# Editing a nanobody against a Bacillus carrier domain-containing protein

Our target was a carrier domain-containing protein from Bacillus, possibly just one domain of it: MKKEEIFEKVKSVFKDNEIRTEDLQLSHQLGSGVLKIDSVKFMKLMVDLENEFDIELDYRDTFGQDNTLDELIDYIQTKYAS

Our binder began as this nanobody: AVQLQASGGGFVQPGGSLRLSCAASGFPIGIKVNGWFRQAPGKEREFVSAIEGEDDEPYYADSVKGRFTISRDNSKNTVYLQMNSLRAEDTATYYCAALLETYGSGTSAGWLIYWGQGTQVTVSS

Modelled complex:
Amino acid sequence: MKKEEIFEKVKSVFKDNEIRTEDLQLSHQLGSGVLKIDSVKFMKLMVDLENEFDIELDYRDTFGQDNTLDELIDYIQTKYAS
Amino acid sequence: AVQLQASGGGFVQPGGSLRLSCAASGFPIGIKVNGWFRQAPGKEREFVSAIEGEDDEPYYADSVKGRFTISRDNSKNTVYLQMNSLRAEDTATYYCAALLETYGSGTSAGWLIYWGQGTQVTVSS
Repeated sequence: MKKEEIFEKVKSVFKDNEIRTEDLQLSHQLGSGVLKIDSVKFMKLMVDLENEFDIELDYRDTFGQDNTLDELIDYIQTKYAS
Repeated sequence: AVQLQASGGGFVQPGGSLRLSCAASGFPIGIKVNGWFRQAPGKEREFVSAIEGEDDEPYYADSVKGRFTISRDNSKNTVYLQMNSLRAEDTATYYCAALLETYGSGTSAGWLIYWGQGTQVTVSS
């Protein structure tokens, strides 16, 4: 799956979780700035992303406030190809 | 070792009640968010409820508001989900989860999510 396609699907999941996706950039960090994803929303988003892409996230591969949207998309791409 | 043990599932008639428990042990730091998710056969895993922070702020999916109540007993490291007015559509495997917030040498938080084993809830006449 191409990164642009993954990005559009991730934006759809974000919108379903009441996260603003206007002017969203790959360099944006998950926990700050425009996105401001908090810990409860993060927990919900991880499950919704697993559902959207039909993948299983490895609990040993963790994400946090510093991670960028680009890093999340790259991770999803890796798991989808597996 | 870190463990989340979900229990309290069972068979109940519509309109009935069950209380689920999720007992936590072996966690190296305090749990920031405890959550409940569920997955019915042939369906995706979906959010049910969460409880966050020292003030135990609760969160609920719209489908369970007014029927389910999440609570936490810190003396037992256990979170509860009281499920009232149960319906057939509540039939699912219920999973508890715990999110830890960690800080490295910087100021940024890392999030670690642990999942427990599921407990089956079946609502049928």

The site combined a helical face, including target residues S39, V40, F42, M43, M46 and V47, with a loop running from F63 to D66. The nanobody's CDR1 and CDR2 met the helix around V40, while its framework lay further along, where binder R45 formed a salt bridge with target E50. CDR3 reached both the helix and the loop.

Residues are numbered sequentially along each chain, without an antibody numbering scheme. However plausible they seem, the structures and binding effects you will meet here were all predicted, never measured.

## Trial 1

The first edit, W111H, weakened predicted binding. In CDR3, the tryptophan had spanned target D38, S39, F42, G64 and Q65, with a hydrogen bond between its backbone and that of F63. Histidine retained only F42 and Q65, so its smaller ring probably could not fill the space between helix and loop. The starting design remained the best so far.

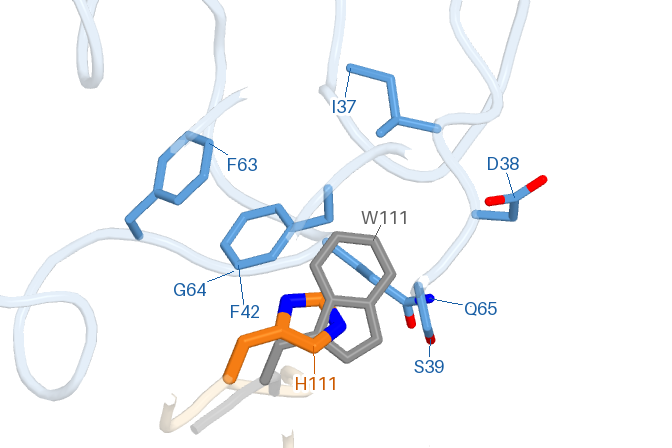
W111H is shown with the old side chain in gray, the new one in orange, and target residues including S39, F42, F63 and Q65 in blue. Throughout, dashed lines are the polar contacts of just the one model drawn; a bond that most other predictions lack is treated as absent in the text.

## Trial 2

L99Y and W111S, both in CDR3, were together disfavored by the calculation. Binder L99 had rested against target S39 and M43; tyrosine traded M43 for F42 and a hydrogen bond to Q65. Serine preserved the backbone bond to target F63 but none of the tryptophan's packing. That loss is a plausible cause, although the two edits cannot be judged separately.

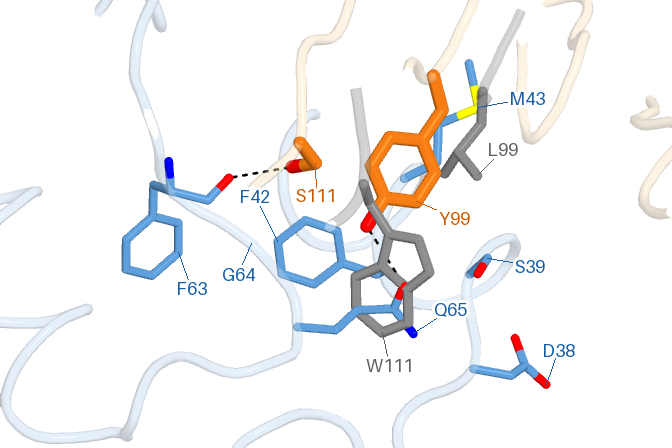
L99Y and W111S appear with target S39, F42, M43, F63 and Q65.

## Trial 3

The CDR3 edit S108T was predicted to be tolerated, with little change either way. Like serine, threonine lay against target D66 and hydrogen-bonded to it. Both carry a hydroxyl, and the extra methyl apparently added nothing useful, so S108 stayed.

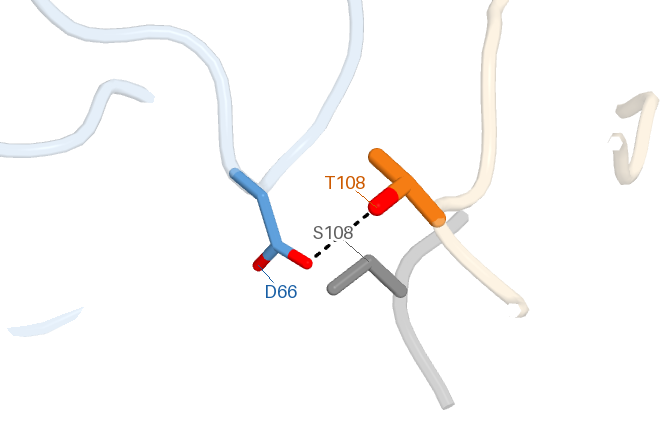
S108T is shown beside target D66.

## Trial 4

With L99T and E101R in CDR3, computed binding went down sharply. Beforehand, the leucine had contacted target S39 and M43, and the glutamate had only grazed Q65. The variant could not be placed reliably on the target, leaving no new contacts to explain the drop or assign it to either edit.

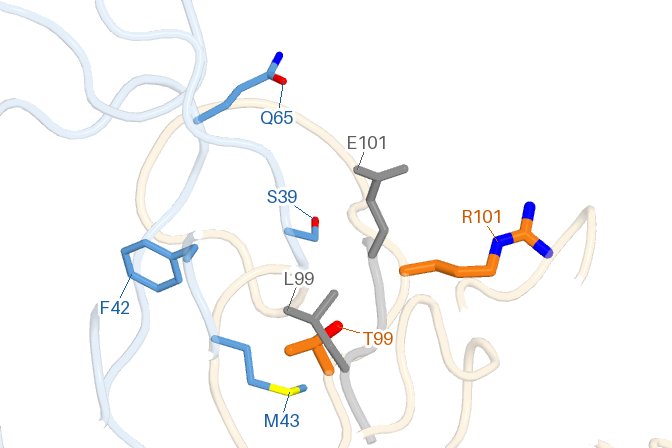
L99T and E101R are drawn with target S39, F42, M43 and Q65.

## Trial 5

The CDR3 pair A98W and W111Q had a negative predicted effect. Binder position 98 scarcely reached target M43, even as tryptophan. Glutamine kept the backbone bond to target F63 and added hydrogen bonds to Q65, but gave up D38 and S39. New polar bonds may have been poor compensation for a broad ring, though the bulk at 98 could also have contributed.

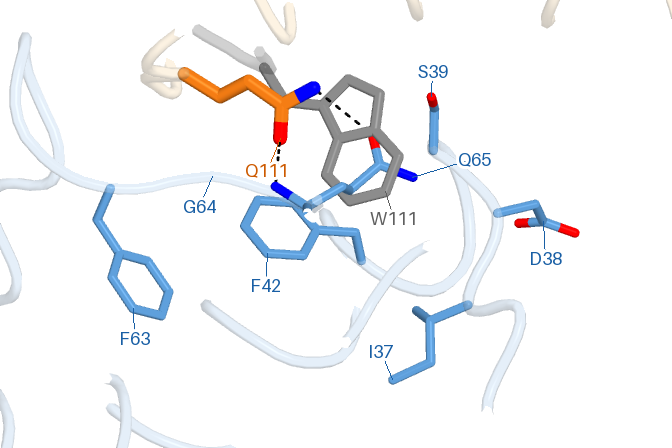
W111Q is shown among target D38, S39, F42, F63 and Q65.

## Trial 6

L99W, on its own, was predicted to be severely damaging. Leucine had fitted against target S39 and M43, whereas the tryptophan variant gave no trustworthy model of the complex. We might infer that the large, rigid ring had too little room, but there were no contacts to confirm it.

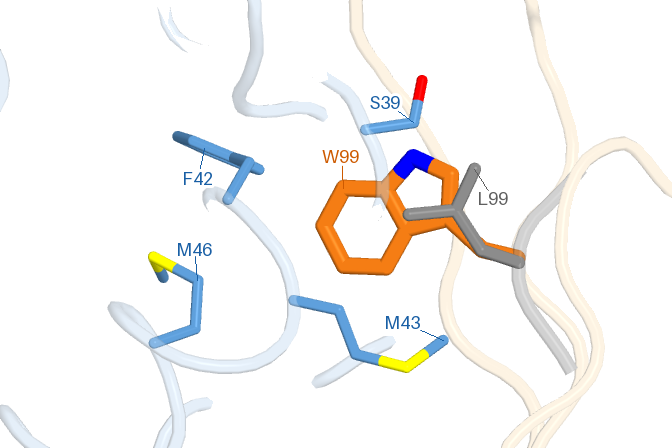
L99W appears with target S39, F42, M43 and M46.

## Trial 7

S108N left computed binding about where it was. Asparagine still lay against target D66, and the hydrogen bond now came from the binder's backbone. The hydroxyl therefore seemed dispensable when another small polar residue took its place. With nothing gained, the edit was not carried forward.

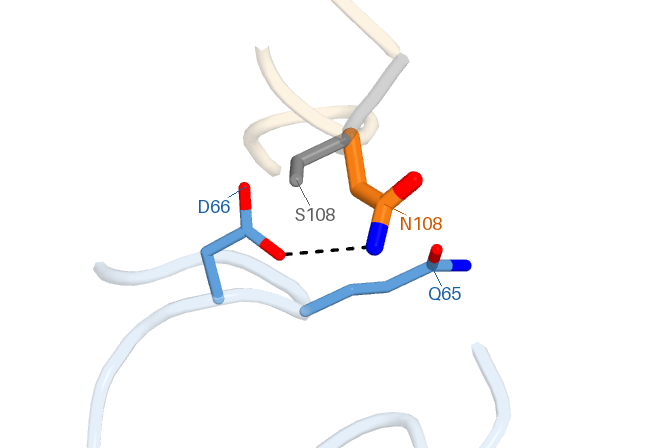
S108N is drawn next to target Q65 and D66.

## Trial 8

Predicted binding was weaker after A98V and S108K. Valine, like alanine, hardly met target M43. You might expect lysine to pair with the acidic target D66, but it merely rested there, and the hydrogen bond disappeared. Further away, binder R45 lost its salt bridge to target E50, suggesting a wider shift that either edit could have caused.

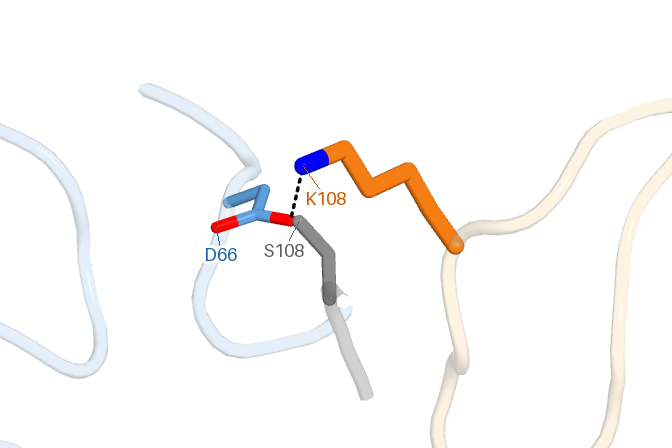
S108K is shown near target D66, with the old binder laid onto the new pose.

## Trial 9

G35K in CDR1 and G110P in CDR3 were strongly disfavored by the calculation. The glycines had made only glancing contact, G35 with target M43 and G110 with target F63 and G64. No dependable binding arrangement emerged for the variant. Lysine needs far more room than glycine and proline restricts the backbone, so either could have disturbed the fit.

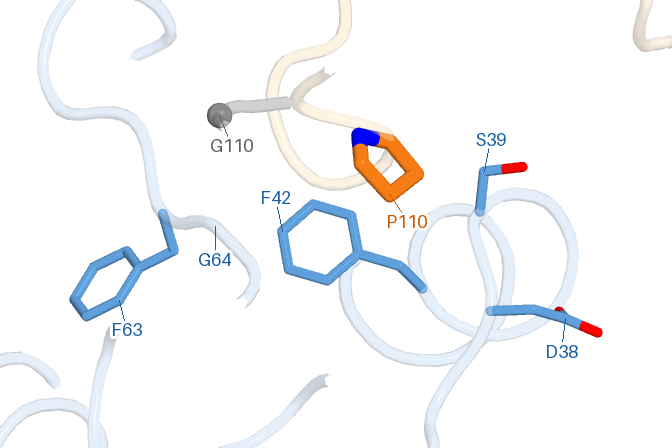
G110P appears with target D38, S39, F42, F63 and G64, with the variant laid onto the earlier design's pose.

## Trial 10

The CDR1 edit V33L sent computed binding steeply down. Leucine touched the same target residues as valine, S39, V40 and M43, so the local contacts do not explain the result. Elsewhere, binder E52 lost target V40 and binder S108 lost target D66. Perhaps the longer side chain nudged the nanobody out of position.

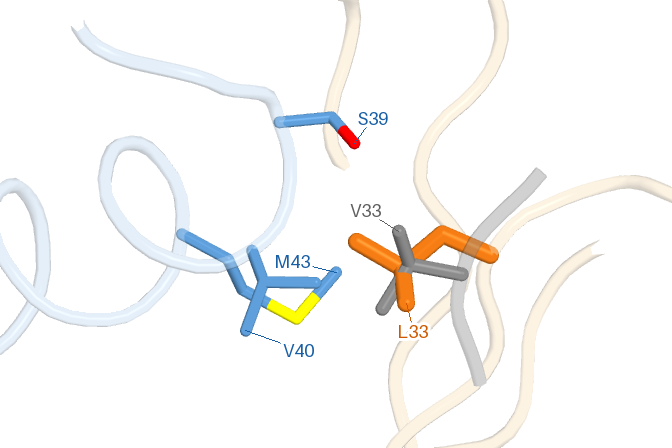
V33L is shown against target S39, V40 and M43.

## Trial 11

For L99Y with A109Q, both in CDR3, the predicted effect was strongly negative. Tyrosine kept target S39 and M43 and added F42. Glutamine, however, lost the backbone bond that alanine had made with target Q65, and neighboring binder S108 let go of target D66. A loosened hold on the target loop may explain the drop, whichever edit triggered it. The starting design was still the best so far.

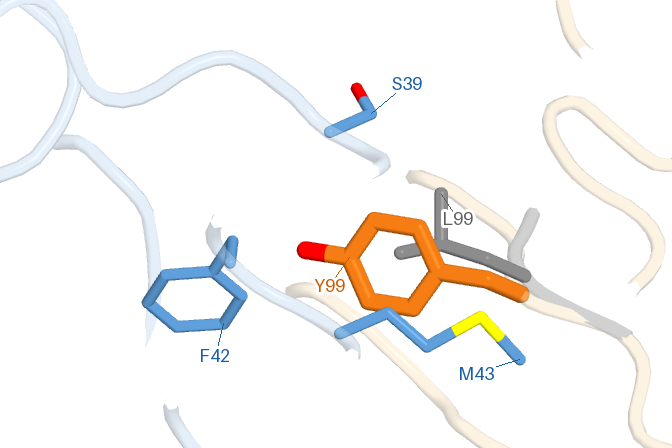
L99Y is drawn with target S39, F42 and M43.

## Trial 12

With A109V and G110D in CDR3, computed binding went up. Valine preserved the backbone bond with target Q65 and added packing against that residue. Aspartate settled against target G64, which glycine had only brushed, while binder K32 lost contact with target S39. The pair seems to have fitted the loop more closely, though neither edit can take the credit alone. Both were carried forward into the best design so far.

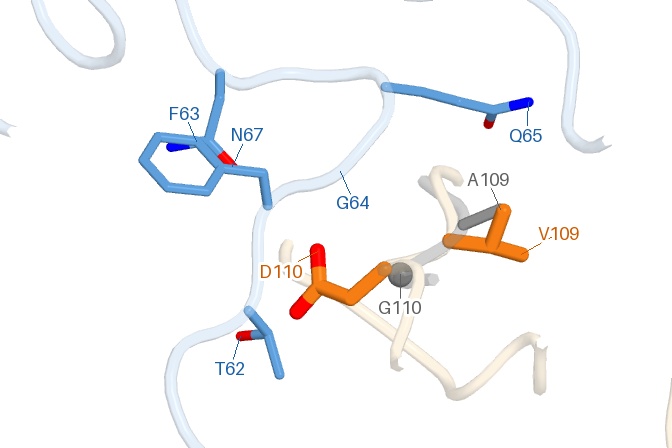
A109V and G110D appear beside target T62, F63, G64, Q65 and N67.

## Trial 13

W111Y, made on this updated design, was predicted to be damaging. Tyrosine held on to target S39, F42 and the backbone of F63, and it hydrogen-bonded to Q65. It lacked the tryptophan's packing against I37, D38, G64 and Q65. As with histidine, a single aromatic ring appeared to cover too little surface, and W111 stayed.

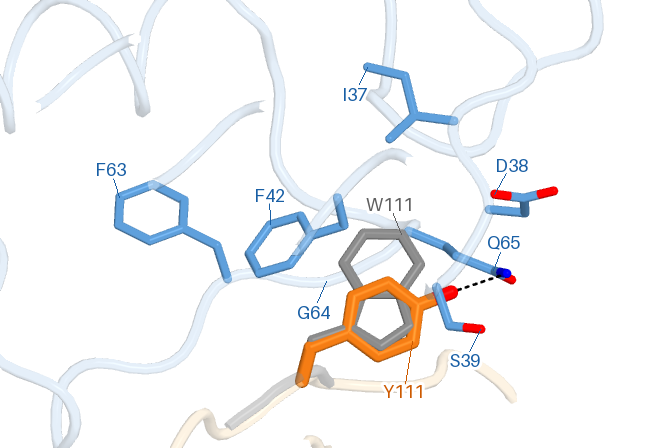
W111Y is shown among target I37, D38, S39, F42, F63, G64 and Q65.

## Trial 14

The calculation disfavored G35P in CDR1. Proline made fuller contact with target M43 than glycine had, but binder A97 lost its own contact with M43, and binder W111 lost target D38. The ring may have displaced its neighbors or strained a backbone better suited to glycine.

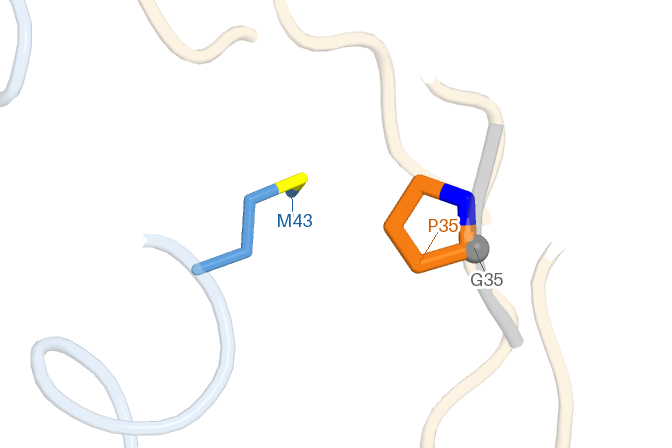
G35P is drawn beside target M43.

## Trial 15

L99M together with V109S made predicted binding much weaker. Methionine added target F42 to leucine's contacts with S39 and M43. Serine lost both the packing and the backbone bond at target Q65, while binder S108 and D110 came away from target D66 and G64. As in trial 11, extra contact with the helix apparently could not offset a poorer fit to the loop, although the edits were again not separated.

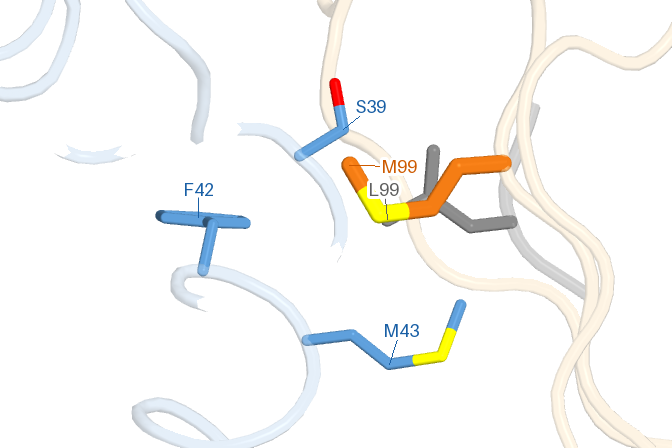
L99M appears with target S39, F42 and M43.

## Trial 16

The CDR3 edit I113M was predicted to be advantageous. Isoleucine had lain on a hydrophobic patch formed by target F42, M43 and M46. Methionine kept that patch and also reached target Y59, probably because its unbranched chain is longer and more flexible. Binder E101 and W111 gained hydrogen bonds to target S39, though S108 and W111 lost packing against target D66 and D38, respectively. The edit joined the best design so far.

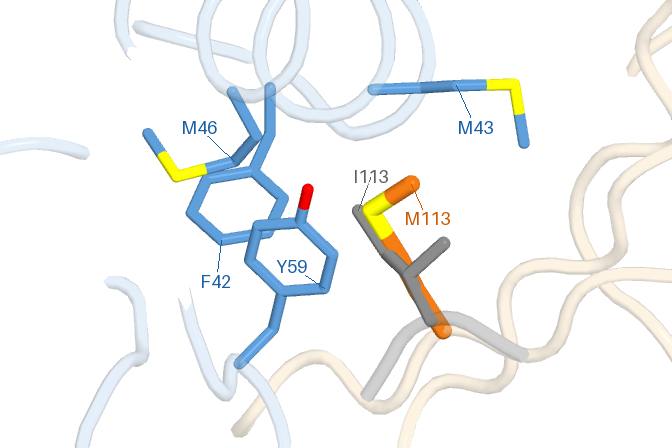
I113M is shown against target F42, M43, M46 and Y59.

## Trial 17

A97V, in CDR3, had an essentially neutral predicted effect. In the best design so far, alanine only skimmed target M43, and valine made firmer contact. That methionine was already surrounded by other binder side chains, which may be why more packing added so little. A97 was retained.

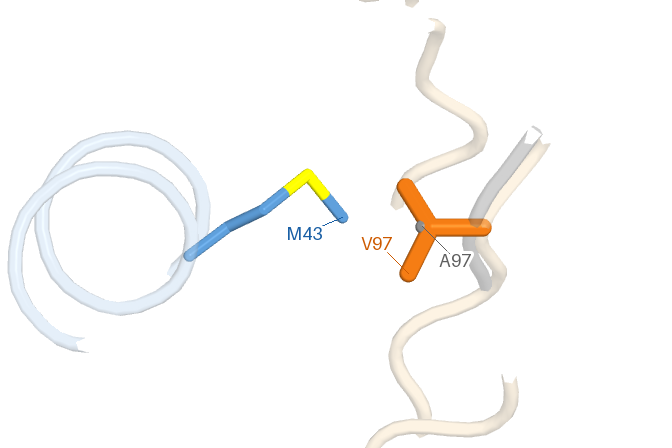
A97V is drawn next to target M43.

## What this target wants from a binder

The best design overall carried A109V, G110D and I113M, with stronger predicted binding than the start and a confidently modelled interface: AVQLQASGGGFVQPGGSLRLSCAASGFPIGIKVNGWFRQAPGKEREFVSAIEGEDDEPYYADSVKGRFTISRDNSKNTVYLQMNSLRAEDTATYYCAALLETYGSGTSVDWLMYWGQGTQVTVSS

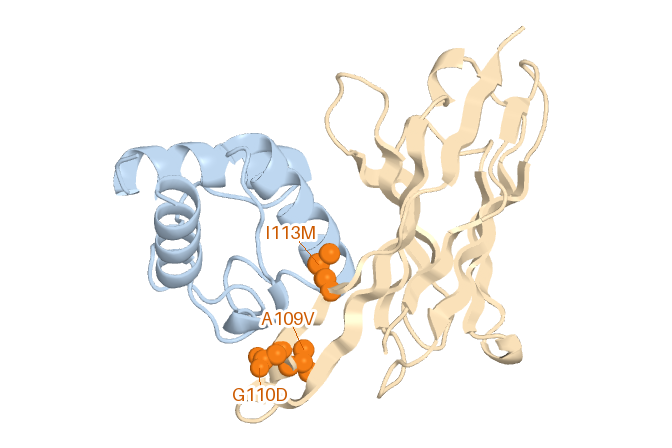
The whole final complex is shown with the target in pale blue, the binder in pale orange, and the side chains changed by A109V, G110D and I113M as orange spheres.

On the target's helical face, the predictions favored hydrophobic side chains of closely matched size. That meant valine at binder position 33 and leucine at 99 around target S39 and M43, and a flexible methionine at 113 stretching from F42, M43 and M46 to target Y59. Binder F37, E44, R45, F47 and W115 in the framework, with E52 and Y59 in CDR2, completed this face, but their preferences went untested.

At the target loop, the predictions favored tryptophan at binder position 111, bridging to the helix while bonding to the backbone of target F63. They also favored binder V109 and D110 as a pair against target Q65 and G64. Position 108 accepted serine, threonine or asparagine beside target D66.

The predictions argued against shrinking binder W111, lengthening V33, putting tryptophan at 99 or putting proline at 35. Every other replacement of L99 was disfavored too, as were lysine at 35 or 108 and proline at 110, but those came only in paired edits. Above all, an added contact did not guarantee stronger computed binding, and the favored designs added theirs while keeping the backbone hydrogen bonds to target F63 and Q65.